Student: The target is a HAD hydrolase-like protein from Flavobacterium sp.: PNPIIFQHALDLAQAQKENSIMIGDCLEADVQGALDFGIDAVFFNPNKEISPKGIIEINHLLALKNYL

The starting nanobody, numbered sequentially, is: QVQLQESGGGLVQAGGSLKLSCTASGLTSSINILGWFRQIARKKREFVASIEISDGSTNYLDSVKGRFIISRDDAKNTLYLQMNSLKPEDTAVYYCAALPFVRVGSGTLIITYWGQGTQVTVSS

Here is the predicted structure of the unmutated complex.
């Protein structure tokens, strides 16, 4: 994944890595890309597919409140 | 510059009430969720209540349902938390939170802006 998209998003939102969390349903592009860039990330896995160990996952968006 | 400012905290006897306020300024994108969290020392921050801006739907921590009411005044860009029937276990620093969502590729970047917090102390 291209790290420029993450930096661009932070710049546009006037946000820092420390107050941001990425949520997405694509392990490579969304989750691992954000983790490699240094942003916390959560895998949105509503279909309960098998995922790698060490990745925080949620099956419903309301569960996100536990990771803020 | 994003700024959130809480007010309305203080010392109150058990069974009493307080109303917290939070004003937000400096946001460059639409806020998707406004909320209140609280923190007791040495514990992680705990969700209390939220309101979704698009449809006004609310969510509450189970232990505060029926006692706390979140609301907002669109004209004043102000979020409120009416806290009734307060208990000593409600003692905490209360934080206002504003959560804009930003699309990044196929995913969503969720940003959390926090206020500095306001102390609520409930004495028995």
């Amino acid at each position: 994944p291209n790290p420029i998209i993450f930096q661009h998003a932070l710049d546009l939102a006037q946000a820092q890595k420390e107050n941001s969390i990425m949520i997405g349903d694509c392990l490579e592009a969304d989750v691992q890309g954000a983790l490699d860039f240094g942003i916390d990330a959560v895998f949105f896995n509503p279909n309960k597919e098998i995922s790698p160990k060490g990745i925080i996952e949620i099956n419903h968006l309301l569960a996100l409140k536990n990771y803020l | 510059q994003v700024q959130l400012q809480e007010s309305g905290g203080g010392l109150v006897q058990a069974g009493g009430s307080l109303k917290l306020s939070c004003t937000a300024s400096g946001l460059t994108s639409s806020i998707n969720i406004l909320g209140w969290f609280r923190q007791i020392a040495r514990k992680k921050r705990e969700f209390v209540a939220s309101i979704e801006i698009s449809d006004g739907s609310t969510n509450y921590l189970d232990s505060v349902k029926g006692r706390f009411i979140i609301s907002r005044d669109d004209a004043k860009n102000t979020l409120y938390l009416q806290m009734n029937s307060l208990k000593p276990e409600d003692t905490a620093v209360y934080y206002c939170a504003a959560l804009p969502f930003v699309r990044v590729g196929s995913g969503t970047l969720i940003i959390t802006y926090w206020g500095q917090g306001t102390q609520v102390t409930v004495s028995s």

Tutor: All structures and binding effects here are computed predictions, not measurements.

Student: What does Leu99Gly/Tyr113Asn do to the nanobody?

Tutor: Predicted binding is reduced. Both positions are in CDR3, where Leu99 grazes target Leu68 and Tyr113 hydrogen bonds to the backbone of target Ala13. The mutant has no reliable pose, so its contacts are unknown. Both side chains shrink, and either loss could matter.

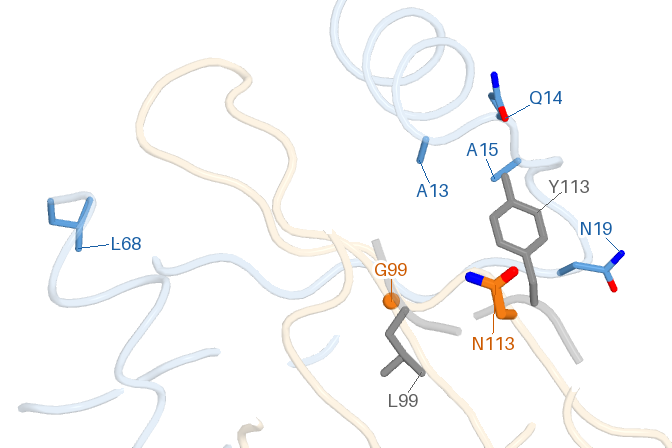
Leu99Gly/Tyr113Asn near target Ala13 and Leu68, with old side chains gray, new ones orange and target residues blue. In every panel, a dashed line is a polar contact in that particular model; the discussion ignores those that don't recur across predictions.

Student: How about Leu109Tyr/Ile110Val?

Tutor: It is expected to reduce affinity sharply, with no dependable pose. In the baseline, CDR3's Leu109 rests against target Ser20, Met22 and Ile39. Ile110 pairs its backbone with Ile21 in a target strand and packs against target Ile21, Ile23 and Leu64. Tyrosine may be too bulky for leucine's place, but the swaps aren't separated.

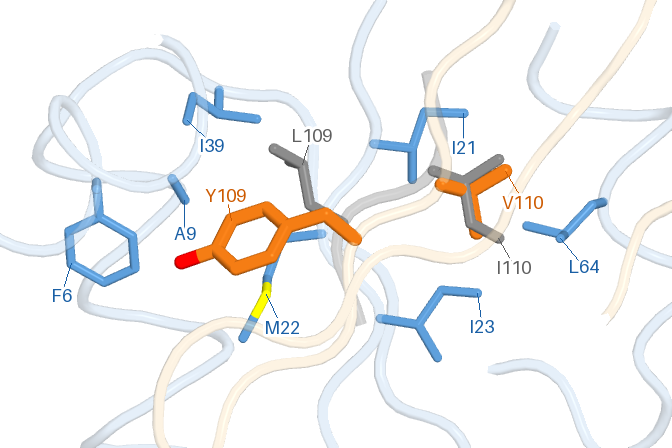
Leu109Tyr/Ile110Val beside target Ile21, Met22, Ile23 and Ile39.

Student: And Leu109Ala/Ile111Leu?

Tutor: Predicted binding drops steeply, and the binder cannot be placed with confidence. Alanine would give up most of Leu109's nonpolar surface, while leucine reshapes the side chain lying on target Ala15. Position 109 may need something close to leucine's size, though the second swap could contribute.

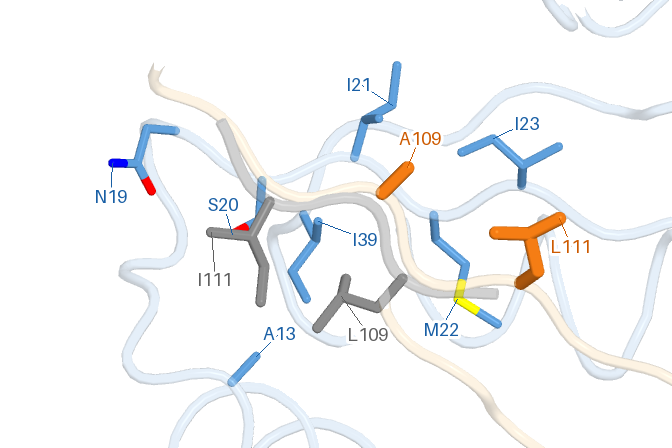
Leu109Ala/Ile111Leu with target Ser20, Met22 and Ile39.

Student: What happens with Ser106Lys/Gly107Arg?

Tutor: Predicted binding is greatly reduced. In CDR3, Ser106 and the backbone of Gly107 both hydrogen bond to target Asp30. Positive charges might seem suited to an aspartate, but no convincing pose emerges. These long side chains may not fit where the loop approaches so closely.

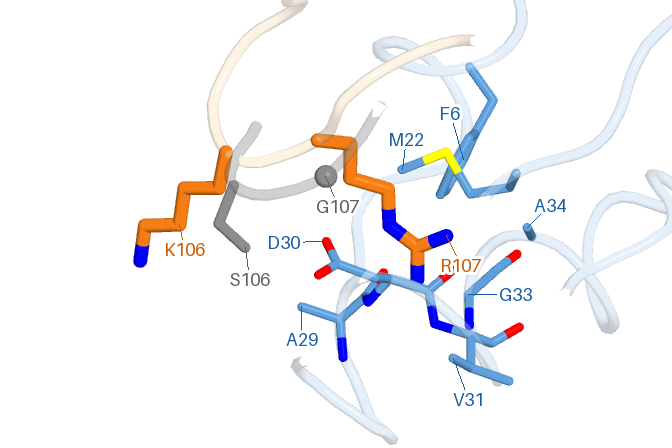
Ser106Lys/Gly107Arg, laid onto the baseline's pose, near target Phe6, Met22 and Asp30.

Student: What about Asn59Met/Ile111Tyr?

Tutor: A large loss of affinity is expected. Asn59, in CDR2, lies against Leu62 in a target helix, and Ile111 against target Ala15. The mutant's placement is uncertain. An aromatic ring could crowd the spot by Ala15, but I can't separate that from the methionine.

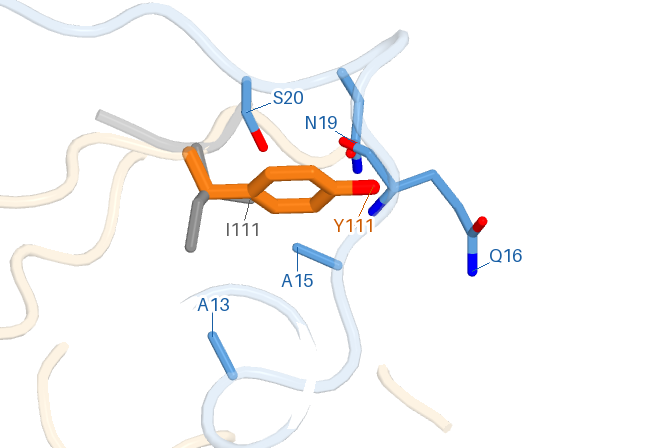
Ile111Tyr, laid onto the baseline's pose, near target Ala13, Ala15 and Asn19.

Student: How does Gly107Leu/Ile111Asp fare?

Tutor: Predicted binding falls a long way, without a trustworthy pose. Leucine adds bulk where the binder's backbone meets target Asp30, and aspartate puts a charge where isoleucine covers the methyl group of target Ala15. Either could be costly.

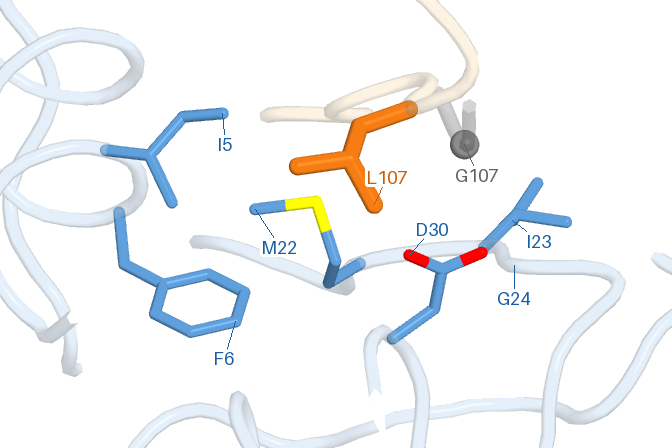
Gly107Leu near target Met22, Gly24 and Asp30.

Student: And Ser106Thr/Ile111Lys?

Tutor: This is expected to reduce affinity substantially, and the pose is unresolved. Threonine retains a hydroxyl that could bond to target Asp30, though it adds a branch. Lysine is the more drastic change, bringing length and charge to the nonpolar contact with target Ala15, but neither swap is cleared.

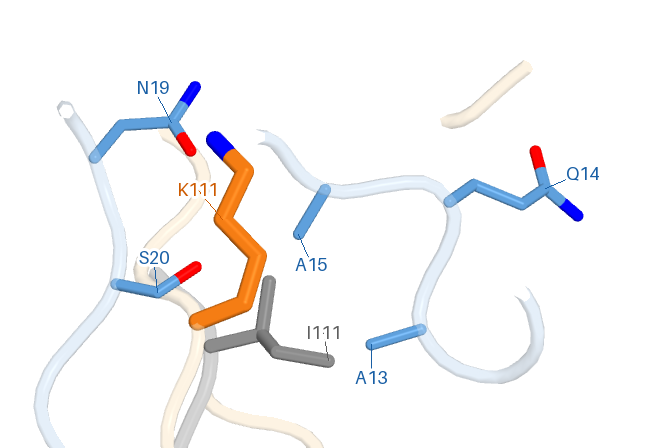
Ile111Lys beside target Ala13, Ala15 and Asn19.

Student: What does Leu99His do alone?

Tutor: Predicted binding is improved. Leu99 only brushes target Leu68, whereas histidine packs against it. The flat ring probably offers a better surface to that leucine at the end of the target chain. This mutant becomes the baseline.

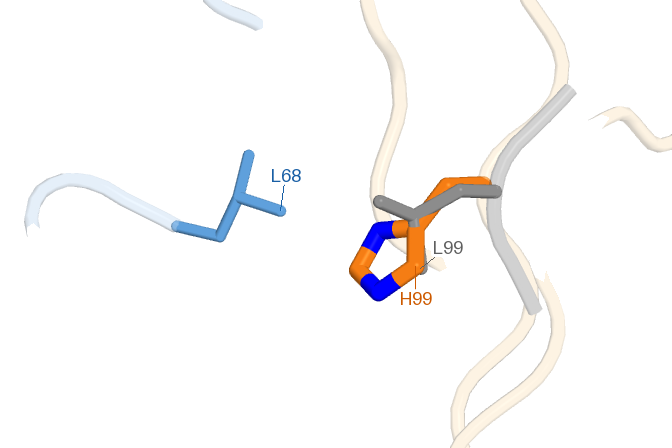
Leu99His with target Leu68.

Student: What about Thr28Ser/Gly107Asn?

Tutor: Predicted binding is much reduced, and no clear pose is found. Thr28, in CDR1, makes only glancing contact with target Leu12 and Gln14. I suspect the asparagine more, since it could disturb the backbone bond from position 107 to target Asp30.

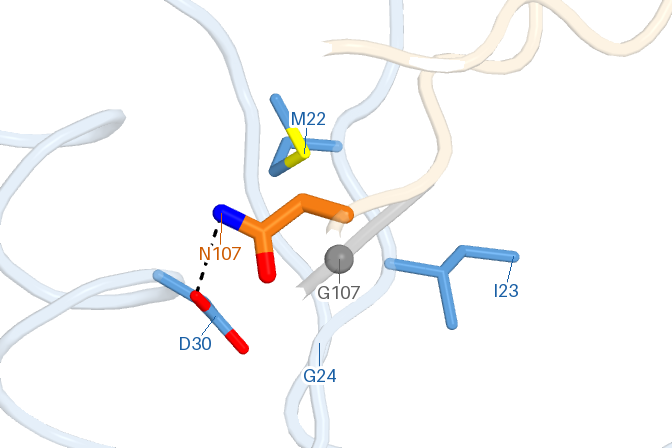
Gly107Asn near target Met22, Gly24 and Asp30.

Student: How does Ser106Asn/Ile110Leu compare?

Tutor: Expected affinity is far lower, with the pose in doubt. Asparagine changes the reach of the group that bonds to target Asp30. Ile110 pairs with target Ile21 and nestles against target Ile23, Leu64 and Leu68. Leucine is just as hydrophobic, but branches farther from the backbone, which may suit strand pairing less well.

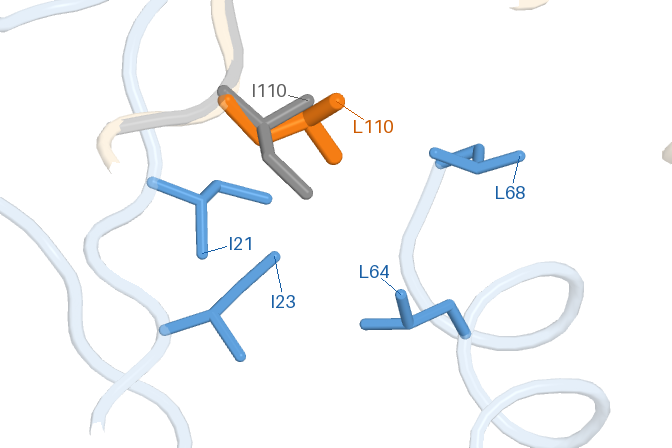
Ile110Leu among target Ile21, Ile23, Leu64 and Leu68.

Student: And Thr108Leu/Ile111Asn?

Tutor: Predicted binding declines sharply, and no pose is credible. CDR3's Thr108 pairs its backbone with target Ile23, and Ile111 covers target Ala15. Both are beta-branched, meaning they fork at the first side-chain carbon, a shape that favors extended strands. Losing it at both sites may loosen the pairing.

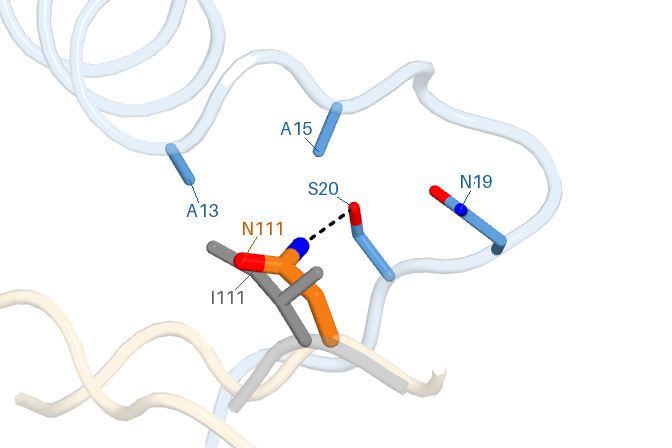
Ile111Asn near target Ala13, Ala15 and Asn19.

Student: What happens with Asn59Gln/Ile111Val?

Tutor: It is expected to enhance affinity. In this baseline Asn59 just skims target Leu62 and Lys65, while the longer glutamine settles onto Leu62. Valine keeps the contact with target Ala15 and stays beta-branched. The binder's Leu109 also gains packing against target Ala9. Neither swap can take sole credit, and both carry forward.

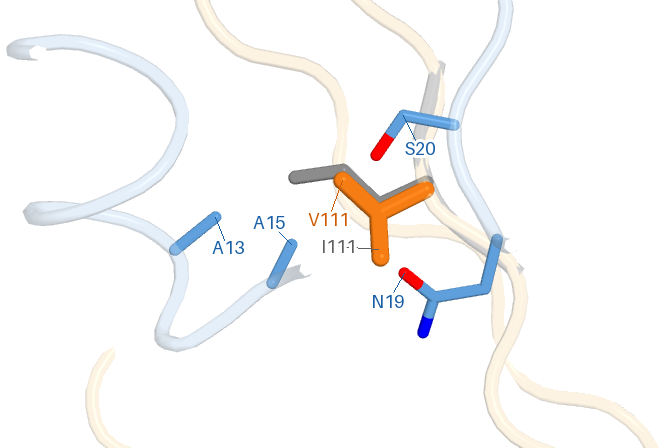
Ile111Val beside target Ala13, Ala15 and Asn19.

Student: How about Gln59His/Ile110Asn?

Tutor: Predicted binding is greatly reduced. His59 trades packing on target Leu62 for a hydrogen bond to target Lys65. Asn110 keeps the backbone pairing with target Ile21 but no longer packs against target Ile23 and Leu64. The binder's Leu109 loses target Met22, while its Val102 gains target Leu12 and Ala13. The new contacts apparently cannot offset the lost packing and a polar amide in nonpolar surroundings.

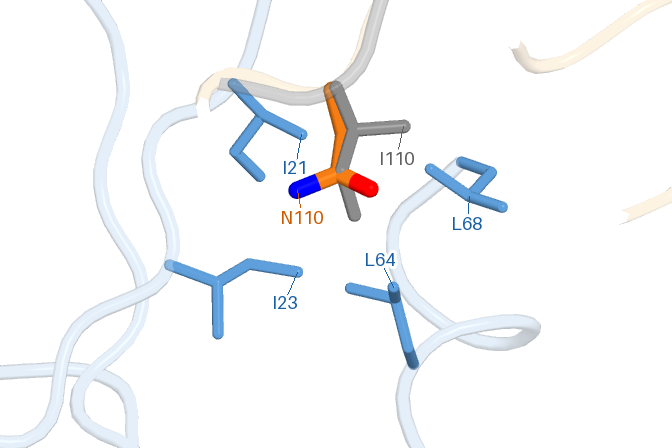
Ile110Asn among target Ile21, Ile23 and Leu64.

Student: And Ile31Thr/Ile110Val?

Tutor: Predicted binding improves, and both swaps join the baseline. Position 31, in CDR1, has no steady target contact before or after. Val110 keeps the backbone pairing with target Ile21 but loses the packing on target Ile23 and Leu64, so the contacts don't explain the gain. Valine is evidently tolerated here, which points to tyrosine as the likelier problem in Leu109Tyr/Ile110Val.

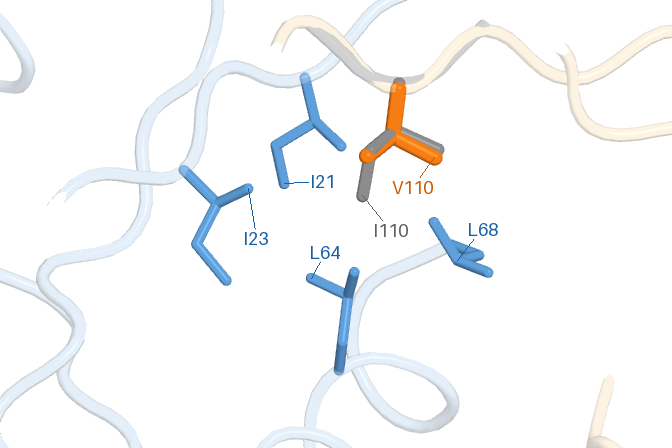
Ile110Val with target Ile21, Ile23 and Leu64.

Student: What does Gly107Ala/Val110Leu do?

Tutor: A steep fall in affinity is expected, with no reliable pose. Alanine adds a methyl group beside the backbone bond to target Asp30, and leucine removes beta-branching from the residue paired with target Ile21. Both mutants containing Leu110 fare poorly, though each carries another swap.

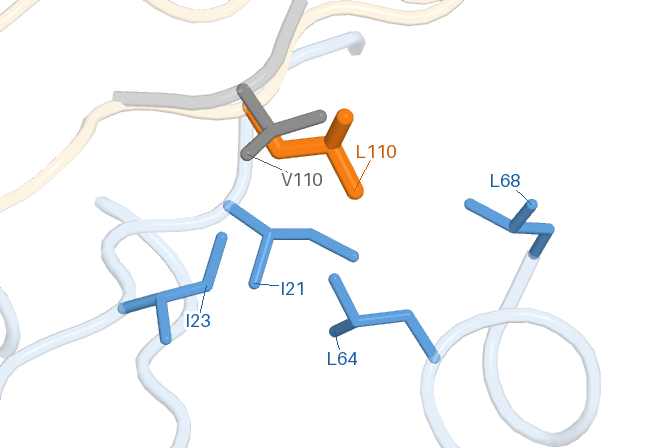
Val110Leu near target Ile21, Ile23 and Leu64.

Student: What about Val102Trp/Thr108Tyr?

Tutor: Predicted binding is reduced. In CDR3, Val102 lies on target Ala9 and Ala13, whereas tryptophan lies on Leu12 and Ala13. Tyr108 keeps the backbone pairing with target Ile23, and the binder's Phe101 gains target Leu64. However, the binder loses Gly107's bond to target Asp30, Leu109's packing on target Met22 and Tyr113's bond to the backbone of target Gln14. The larger rings seem to shift the loop.

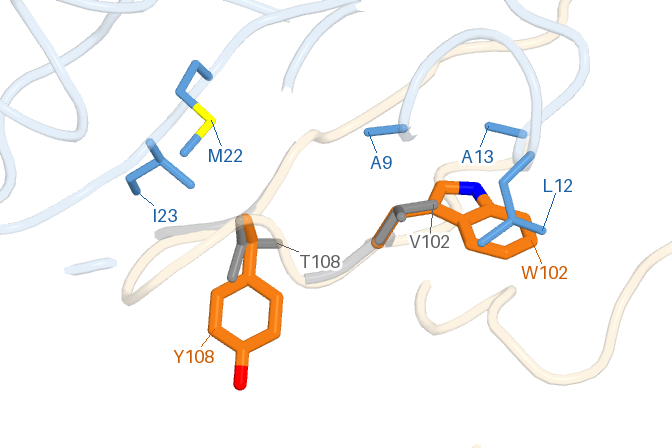
Val102Trp/Thr108Tyr near target Ala9, Leu12, Ala13 and Ile23.

Student: How does Ile33Leu/Tyr113Phe fare?

Tutor: The pair is expected to enhance affinity and becomes the baseline. Neither residue at CDR1 position 33 steadily touches the target. Tyr113 hydrogen bonds to the backbone of target Ala13 and Gln14, while phenylalanine, lacking the hydroxyl, only grazes them and target Asn19. Those bonds appear dispensable, and the contacts leave the improvement unexplained.

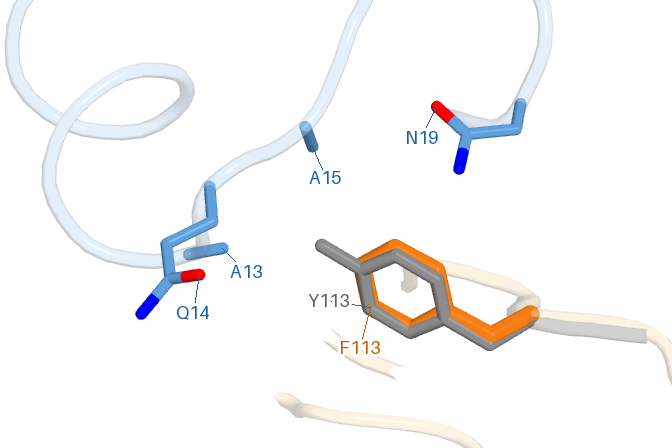
Tyr113Phe beside target Ala13, Gln14 and Asn19.

Student: And Gly107Ser alone?

Tutor: Predicted binding is far weaker. Serine packs against target Met22 and Asp30, and the binder's Val110 gains target Ile23, but the backbone hydrogen bond from position 107 to Asp30 disappears. Even a small side chain seems to disrupt the geometry that glycine allows, which fits every other mutant at this position.

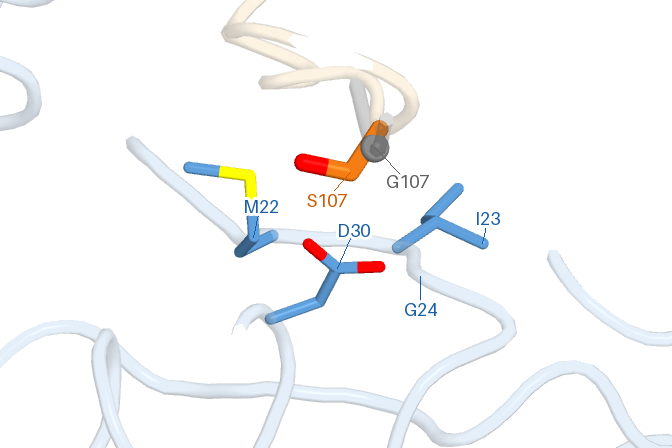
Gly107Ser with target Met22, Gly24 and Asp30.

Student: Which design is best overall, and what does this target want?

Tutor: The best carries Ile31Thr/Ile33Leu/Asn59Gln/Leu99His/Ile110Val/Ile111Val/Tyr113Phe. Its predicted binding is far better than the start's, and its interface is modelled with confidence: QVQLQESGGGLVQAGGSLKLSCTASGLTSSTNLLGWFRQIARKKREFVASIEISDGSTQYLDSVKGRFIISRDDAKNTLYLQMNSLKPEDTAVYYCAAHPFVRVGSGTLVVTFWGQGTQVTVSS

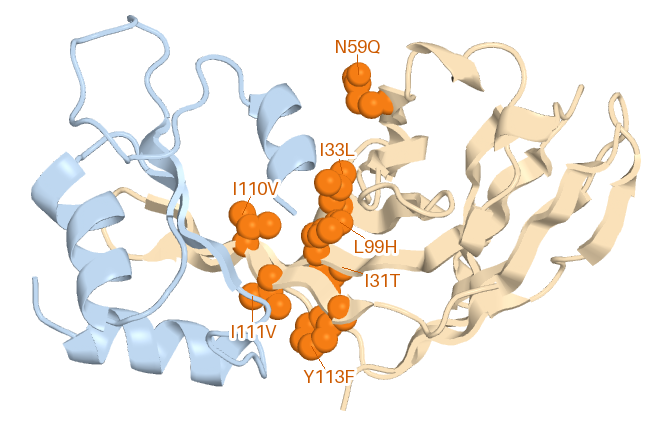
The whole final complex, with the target pale blue, the binder pale orange and side chains that differ from the start as orange spheres.

Tutor: The predictions favor a CDR3 that runs as a strand along the target, with the backbones of Thr108, Val110 and Thr112 pairing with target Ile23, Ile21 and Asn19. Compact, beta-branched residues suit 108, 110 and 111, with the latter two nonpolar. Leu109 supplies hydrophobic packing against target Ala9, Leu10, Ser20, Met22 and Ile39, and Val104 covers target Ile5, Phe6 and Met22. At target Asp30, they favor serine at 106 and, most clearly, glycine at 107.

Around that core, the binder's His99 and framework Phe37 meet target Leu68, framework Phe47 meets target Lys65, Gln59 reaches target Leu62, and Val102 sits on target Ala9.

The predictions argue against any side chain at 107. They also disfavor a much larger or smaller residue at 109, leucine or asparagine at 110, charge or bulk at 111, and large rings at 102 and 108, though those lessons come from paired swaps and are less certain.